# Shaping a minibinder for a Bosea helix-turn-helix protein

The target is a DNA binding HTH domain-containing protein from Bosea sp. BIWAKO-01: MQLLDAVRSVVDQFVGLPIAFVERQLILATLRETGGNRIHAASLLGISIRTLRNKITLYAADGHDIPEPAHPAAQ

The starting design is a 77-residue minibinder: SKEEQVREFERRLKEALRRAGLDGDPRFRVGVSLLVAVAEEKAESMSEEELAASLRQMLRSTRRLVRLIAERRRAAS

Computed backbone of the complex, before any changes:
């Protein structure tokens, strides 16, 4: 019970934010943490690599900074 | 300034993870990055006073959550 209340308190800070904003921030943060490894990032996010690549393409087109992989072969 | 408030918020979030032994897990580091992004968005729409209150609440809630997670991990080991 105490843990669920603590989770709710943190999640309440997201109420009212556009879902697209939250999604973009989560995806970009995950990509940074994997050193730009799209396959690993997609696994952590629980989405397909195709979905992730499509979203990255849209974010880049909108002018957002996309984390670059340290090892280009992992793209 | 609001920029300084957000930087201090980020520093304190990272410290909370470190003290709880969670800073080595990339999922929690992603969580900190996400919360900082939320704080930056709030700064765009809030006064300095409103932002300070919001960040204090966010930090308090996050510290509690991180502590409870760490306690549960220790109890499960």

The binder meets a mostly helical site with two of its own helices. Its helix 2 runs from the target's Glu33 past Leu26 and Gln25 to a nonpolar patch around Phe14, Leu17 and Phe21. Its helix 3 follows the target's N-terminal helix from Gln13 back to Gln2.

All structures and outcomes here come from computation, and none has been measured. Each mutant is built on the best design so far, called the current lead, and compared with it.

## V30I/K42R

Which way does V30I/K42R move predicted binding? Upward, and this mutant becomes the current lead. Binder Ile30 rests against the target's Ala29, Thr30 and Glu33, as valine did, with slightly more nonpolar bulk. Binder Lys42 only grazed the target's Gln13, whereas arginine hydrogen bonds to its backbone and side chain. Either change, or both, could be responsible.

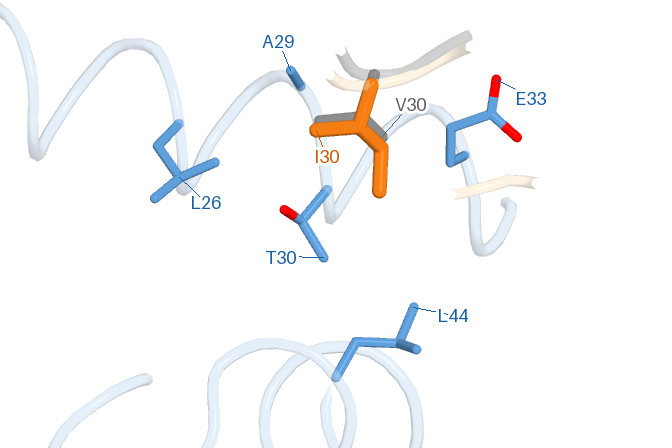
V30I beside the target's Ala29, Thr30 and Glu33, with the old side chain in gray, the new one in orange and target residues in blue. Only one of the repeated predictions is pictured each time, with dashes for its possible hydrogen bonds; the text follows the consensus of the predictions, so the two can differ.

## R29K/I30M

Does R29K/I30M favour or disfavour binding? The prediction strongly disfavours it. Binder Lys29 keeps the salt bridge that arginine made with the target's Glu33. Binder Met30 trades the target's Ala29 for Leu44. A flexible methionine may fill this spot less snugly than branched isoleucine, though the lysine could also be at fault.

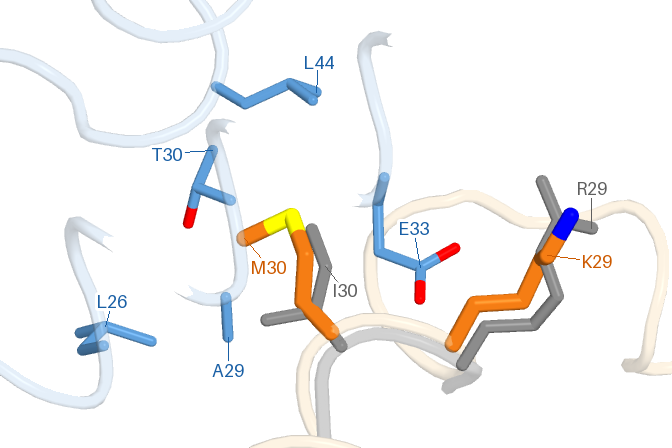
R29K/I30M near the target's Ala29, Thr30, Glu33 and Leu44.

## A37S/V38T

Is A37S/V38T an upgrade? No, a predicted downgrade. Binder Ser37 adds a hydrogen bond to the target's Gln25, which alanine simply touched. Binder Thr38 keeps valine's place against the target's Phe14 and Leu17 but brings a hydroxyl to that greasy surface. The cost of burying polar groups may outweigh the new bond.

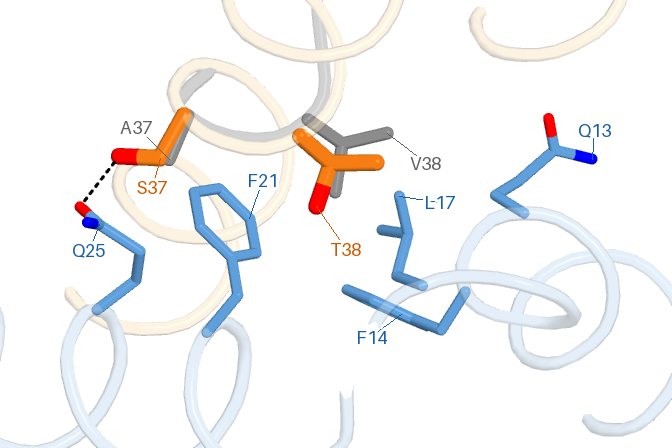
A37S/V38T with the target's Phe14, Leu17 and Gln25.

## E41Y

Is modelled binding worse or better with E41Y? Better, and the change joins the current lead. Binder Glu41 touched only the target's Phe21, while tyrosine also covers Leu17 and Pro18. The benefit may come from taking an acid off this nonpolar patch, and the contacts alone cannot show that the ring is needed.

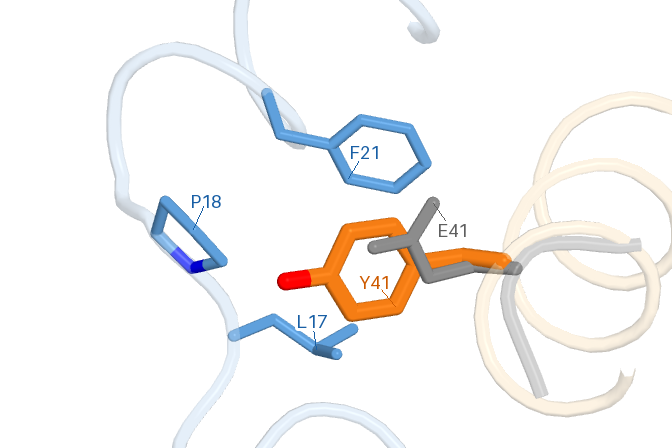
E41Y next to the target's Leu17, Pro18 and Phe21.

## L34F/I69T

Is binding preserved, improved or reduced following L34F/I69T? It is predicted to be reduced. Binder Phe34 retains leucine's contacts with the target's Phe14, Gln25 and Leu26 and reaches Val22, but binder Val38 loses touch with target Phe14. The ring may be crowding its neighbour. Binder residue 69 only skims the target's Leu3 in either form, though its change could still matter.

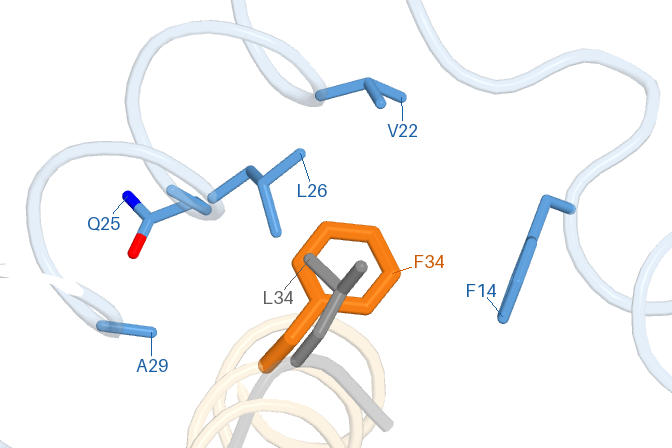
L34F among the target's Phe14, Val22, Gln25 and Leu26.

## P26I/S33R

Is P26I/S33R enhancing, neutral or detrimental for predicted affinity? Enhancing, so both changes enter the current lead. Binder Ile26 keeps proline's contact with the target's Glu33 and adds Leu44. Binder Ser33 was barely involved, but arginine lies along the target's Ala29 and Arg32 and forms a salt bridge with Glu33. Together, the changes seem to outweigh any repulsion from target Arg32.

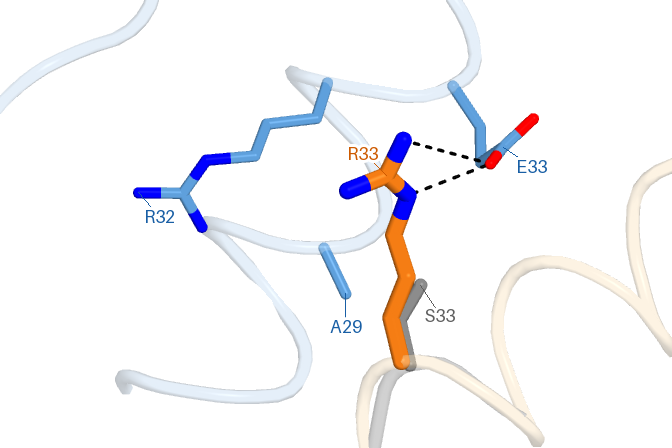
S33R facing the target's Ala29, Arg32 and Glu33.

## S61E

In which direction does S61E shift computed binding? Neither, to any clear degree, so the current lead stands. Binder Glu61 touches the target's Ser9, as serine did, and adds a hydrogen bond to Gln13. Such a bond may do little more than replace bonds to water.

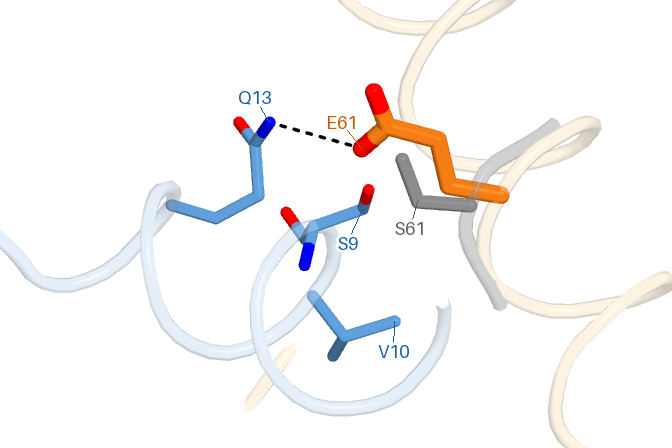
S61E near the target's Ser9 and Gln13.

## I30W/L68R

Is I30W/L68R expected to favour binding? It heavily disfavours it, and no reliable bound arrangement emerges, leaving no new contacts to read. In the current lead, binder Ile30 sits against the target's Ala29, Thr30 and Glu33, and binder Leu68 against Gln2 and Leu3. Tryptophan may be too bulky for the first spot, or arginine too polar for the second.

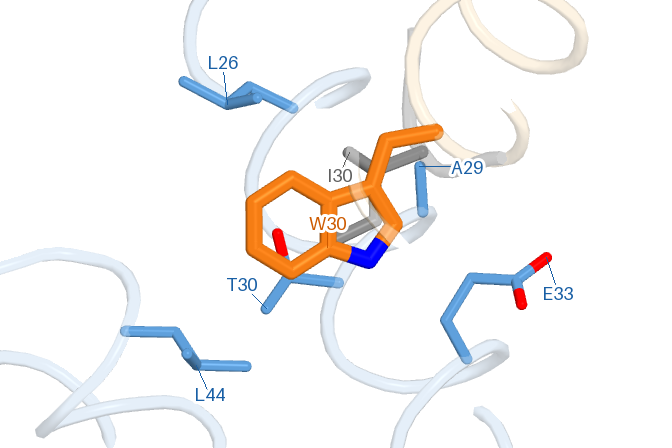
I30W with the target's Ala29, Thr30 and Glu33.

## R29N/T62K

Does R29N/T62K count as an upgrade? No, it is a large downgrade in the prediction. Binder Asn29 still touches the target's Glu33 but cannot supply arginine's salt bridge. Binder residue 62 hardly reaches the target's Val10 as threonine or lysine. The lost bridge is the visible suspect, although neither change is tested alone.

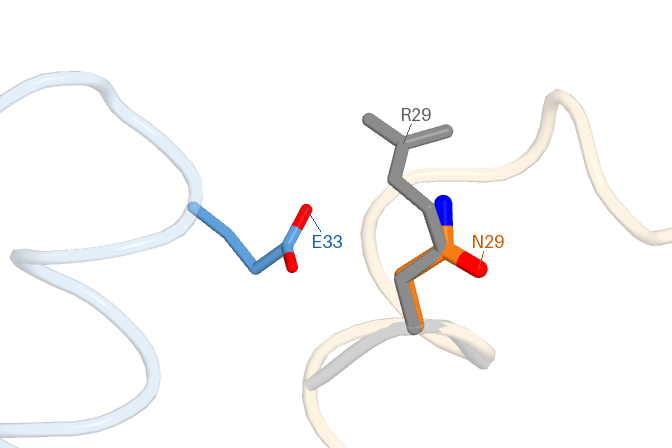
R29N opposite the target's Glu33.

## R72K

Does R72K make predicted binding worse or better? Neither, and binder Arg72 stays. Both side chains lean on the target's Leu3, a contact that probably needs only their hydrocarbon stems. Elsewhere, binder Arg42 gives up its bond to the side chain of target Gln13 and engages the backbone of Val15, at no evident net cost.

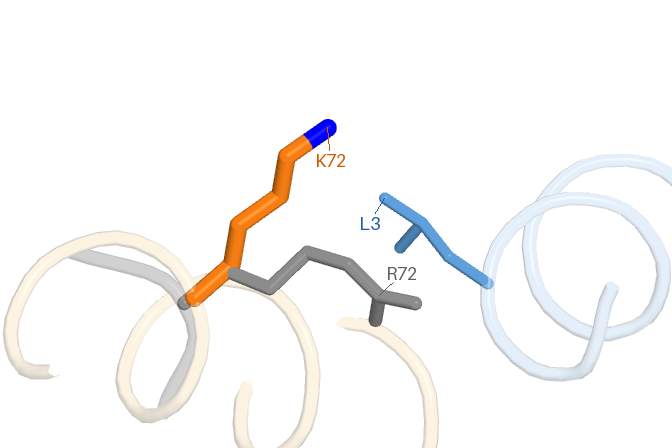
R72K beside the target's Leu3.

## Y41F

Does Y41F preserve, improve or reduce binding? Modelled binding is preserved. Binder Phe41 covers the target's Leu17, Pro18 and Phe21 just as tyrosine does, so the hydroxyl appears dispensable. With nothing gained, the current lead keeps tyrosine.

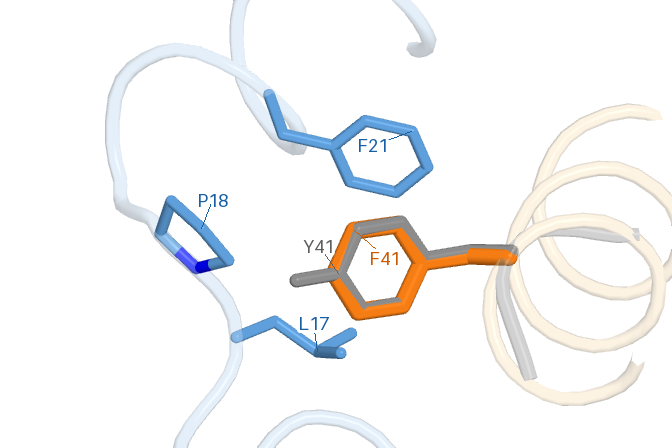
Y41F against the target's Leu17, Pro18 and Phe21.

## L34Y/R64K

How does L34Y/R64K affect predicted affinity? It is severely detrimental. Binder Tyr34 adds the target's Val22 to leucine's contacts, but puts a large, polar-tipped ring in a mostly nonpolar site. Binder Lys64 touches the target's Met1 where arginine touched Ala6, and binder Leu68 trades target Gln2 for Met1. This suggests that helix 3 settles differently, and either change could be the cause.

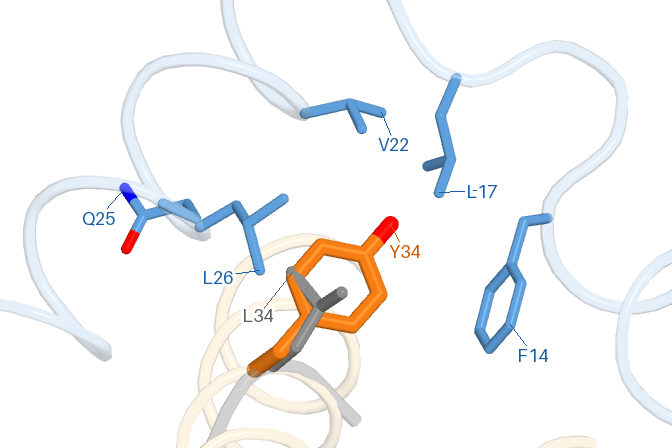
L34Y amid the target's Phe14, Val22, Gln25 and Leu26.

## R27N/R42Y

Does R27N/R42Y send binding up or down? The prediction shows no real movement, and neither change is kept. Binder residue 27 remains at the fringe, near the target's Leu44. Binder Tyr42 keeps arginine's hydrogen bond to the backbone of target Gln13, loses the bond to its side chain and gains contact with Leu17. The trade appears roughly even.

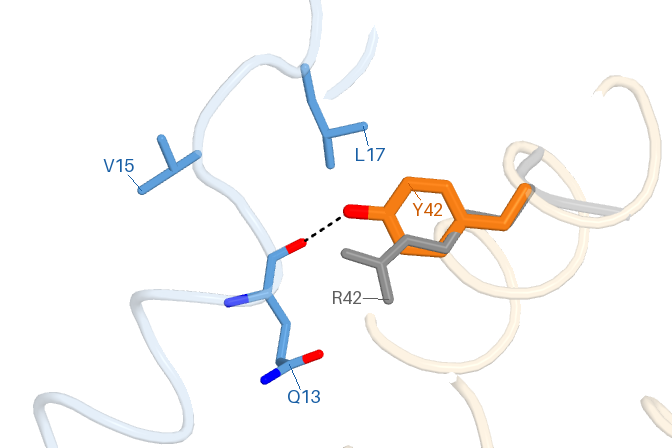
R42Y with the target's Gln13, Val15 and Leu17.

## A37L/R64H

Is binding favoured or disfavoured by A37L/R64H? Sharply disfavoured, as computed. Binder Leu37 finds no partner beyond the target's Gln25, which alanine already touched, so its bulk may be unwelcome. Binder His64 leaves the target's Ala6 for Met1, as lysine did. Both mutants that replace Arg64 fare badly, but each carries a second change.

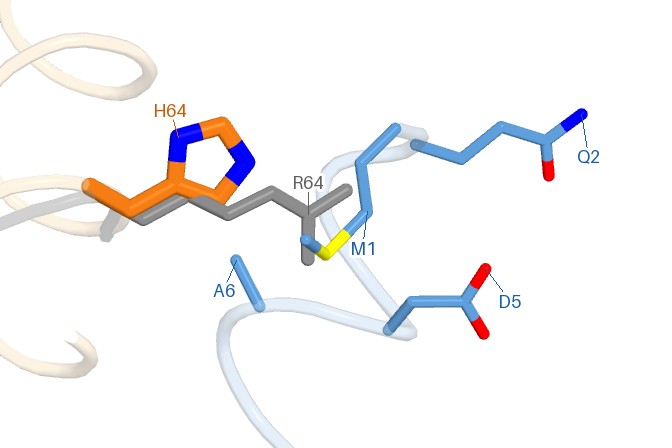
R64H near the target's Met1 and Ala6.

## R29Q/L34F

Would R29Q/L34F be an upgrade? No, it is modelled as a downgrade. Binder Gln29 touches the target's Glu33 without arginine's salt bridge. Binder Phe34 again gains the target's Val22 while binder Val38 loses Phe14. That repetition supports the idea of crowding, though the lost charge may contribute too.

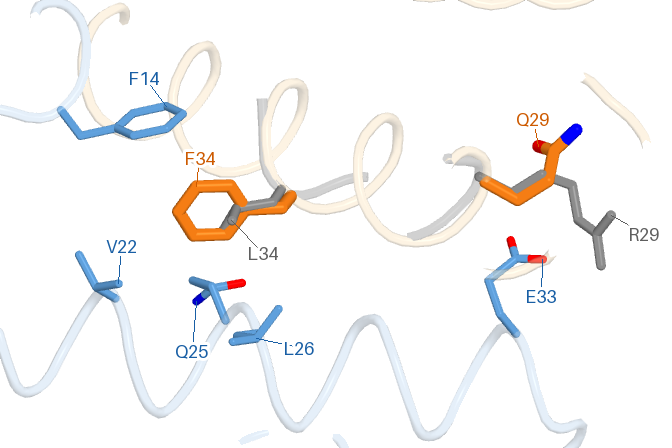
R29Q/L34F with the target's Phe14, Val22, Leu26 and Glu33.

## L34E

Is binding expected to be worse or better with L34E? Worse. Binder Glu34 keeps leucine's contacts with the target's Phe14, Gln25 and Leu26, and even hydrogen bonds to the backbone of Leu26. Burying an acid here probably costs more than that bond repays. As a lone change, this is direct evidence that the site prefers leucine.

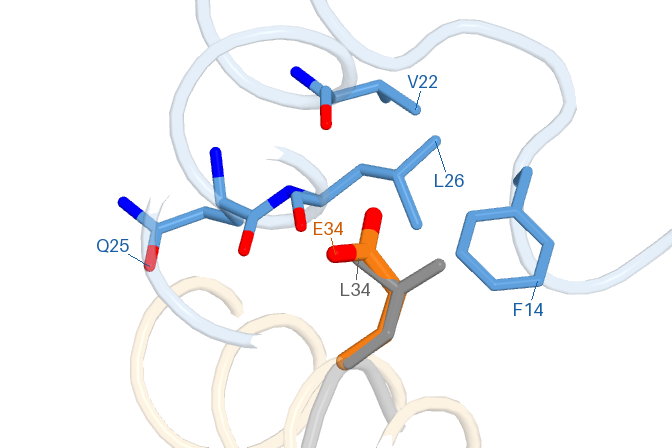
L34E between the target's Phe14, Gln25 and Leu26.

## Y41K/S61N

Is predicted binding preserved, improved or reduced after Y41K/S61N? Preserved, so the current lead is unchanged. Binder Lys41 holds on to the target's Phe21 but loses tyrosine's contacts with Leu17 and Pro18. Binder Asn61 stays against the target's Ser9 and bonds to Gln13, while binder Arg42 loses its bond to that side chain. Lysine touches only what glutamate once did, hinting that charge matters more than coverage at position 41.

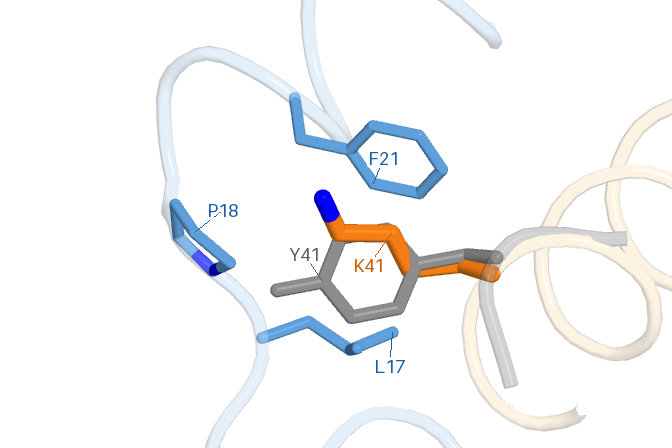
Y41K by the target's Leu17, Pro18 and Phe21.

## Y41R

Does Y41R rate as enhancing, neutral or detrimental? Neutral for computed affinity, and it is not adopted. Binder Arg41 lies against the target's Pro18 and Phe21 but misses Leu17. This lone change shows that the prediction needs no aromatic ring here, so the earlier gain may have come mainly from removing glutamate.

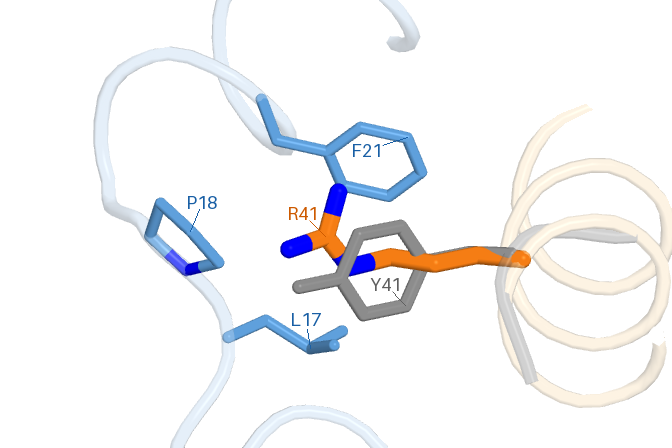
Y41R alongside the target's Leu17, Pro18 and Phe21.

## M58Q/L65V

Which way does predicted binding go with M58Q/L65V? It stays about level, and the current lead remains. Binder Gln58 touches the target's Gln13, as methionine did. The shorter binder Val65 keeps leucine's contacts with the target's Ala6 and Val7 but no longer reaches Val10. This stretch of helix 3 seems to tolerate some loss of nonpolar contact.

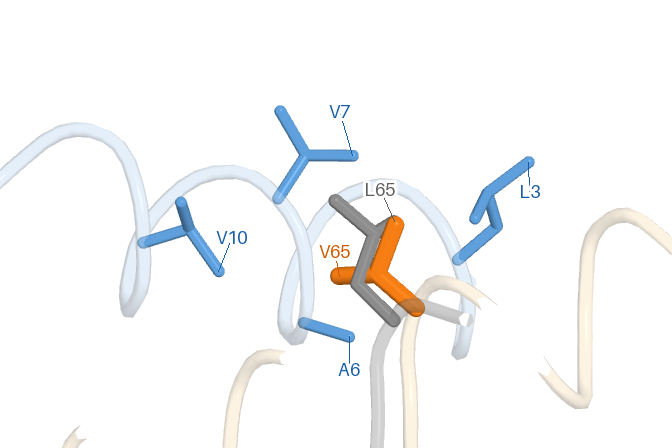
L65V facing the target's Ala6, Val7 and Val10.

## The best design

The best design carries P26I/V30I/S33R/E41Y/K42R, all in helix 2. It is predicted to bind far better than the starting design, with a confidently modelled interface.

Its sequence is: SKEEQVREFERRLKEALRRAGLDGDIRFRIGVRLLVAVAEYRAESMSEEELAASLRQMLRSTRRLVRLIAERRRAAS

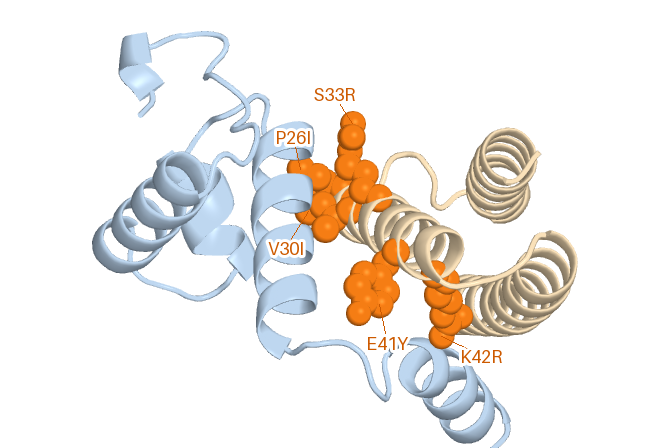
The final complex, with the target in pale blue, the binder in pale orange and side chains that differ from the start as orange spheres.

## What this target wants from a binder

The predictions favour a nonpolar, modestly sized centre on binder helix 2. Leu34, Leu35 and Val38 meet the target's Phe14, with Ala37 against Gln25. At binder position 34, avoid glutamate, and probably aromatic rings too. Alanine at 37 and valine at 38 are the safer choices, although their replacements appear only in paired changes.

Around the target's Glu33, the favoured arrangement is binder Arg29 and Arg33 for salt bridges, with Ile26 and Ile30 for nonpolar contact. Every mutant that replaces Arg29 or Ile30 is predicted to bind less well, always with a second change present. Even the one that keeps the bridge with lysine falls far behind.

Near the target's Leu17, Pro18 and Phe21, the predictions are more permissive. Binder position 41 accepts aromatic or positively charged side chains, with glutamate the one to avoid. Position 42 does well with arginine or tyrosine, both of which can bond to the backbone of target Gln13.

On binder helix 3, it is prudent to keep Arg64 against the target's Ala6 and Leu68 against Leu3, while positions 58, 61, 65 and 72 tolerate the changes tried. Across the site, an extra hydrogen bond is no guarantee of better predicted binding, especially when it brings a polar group into the nonpolar centre.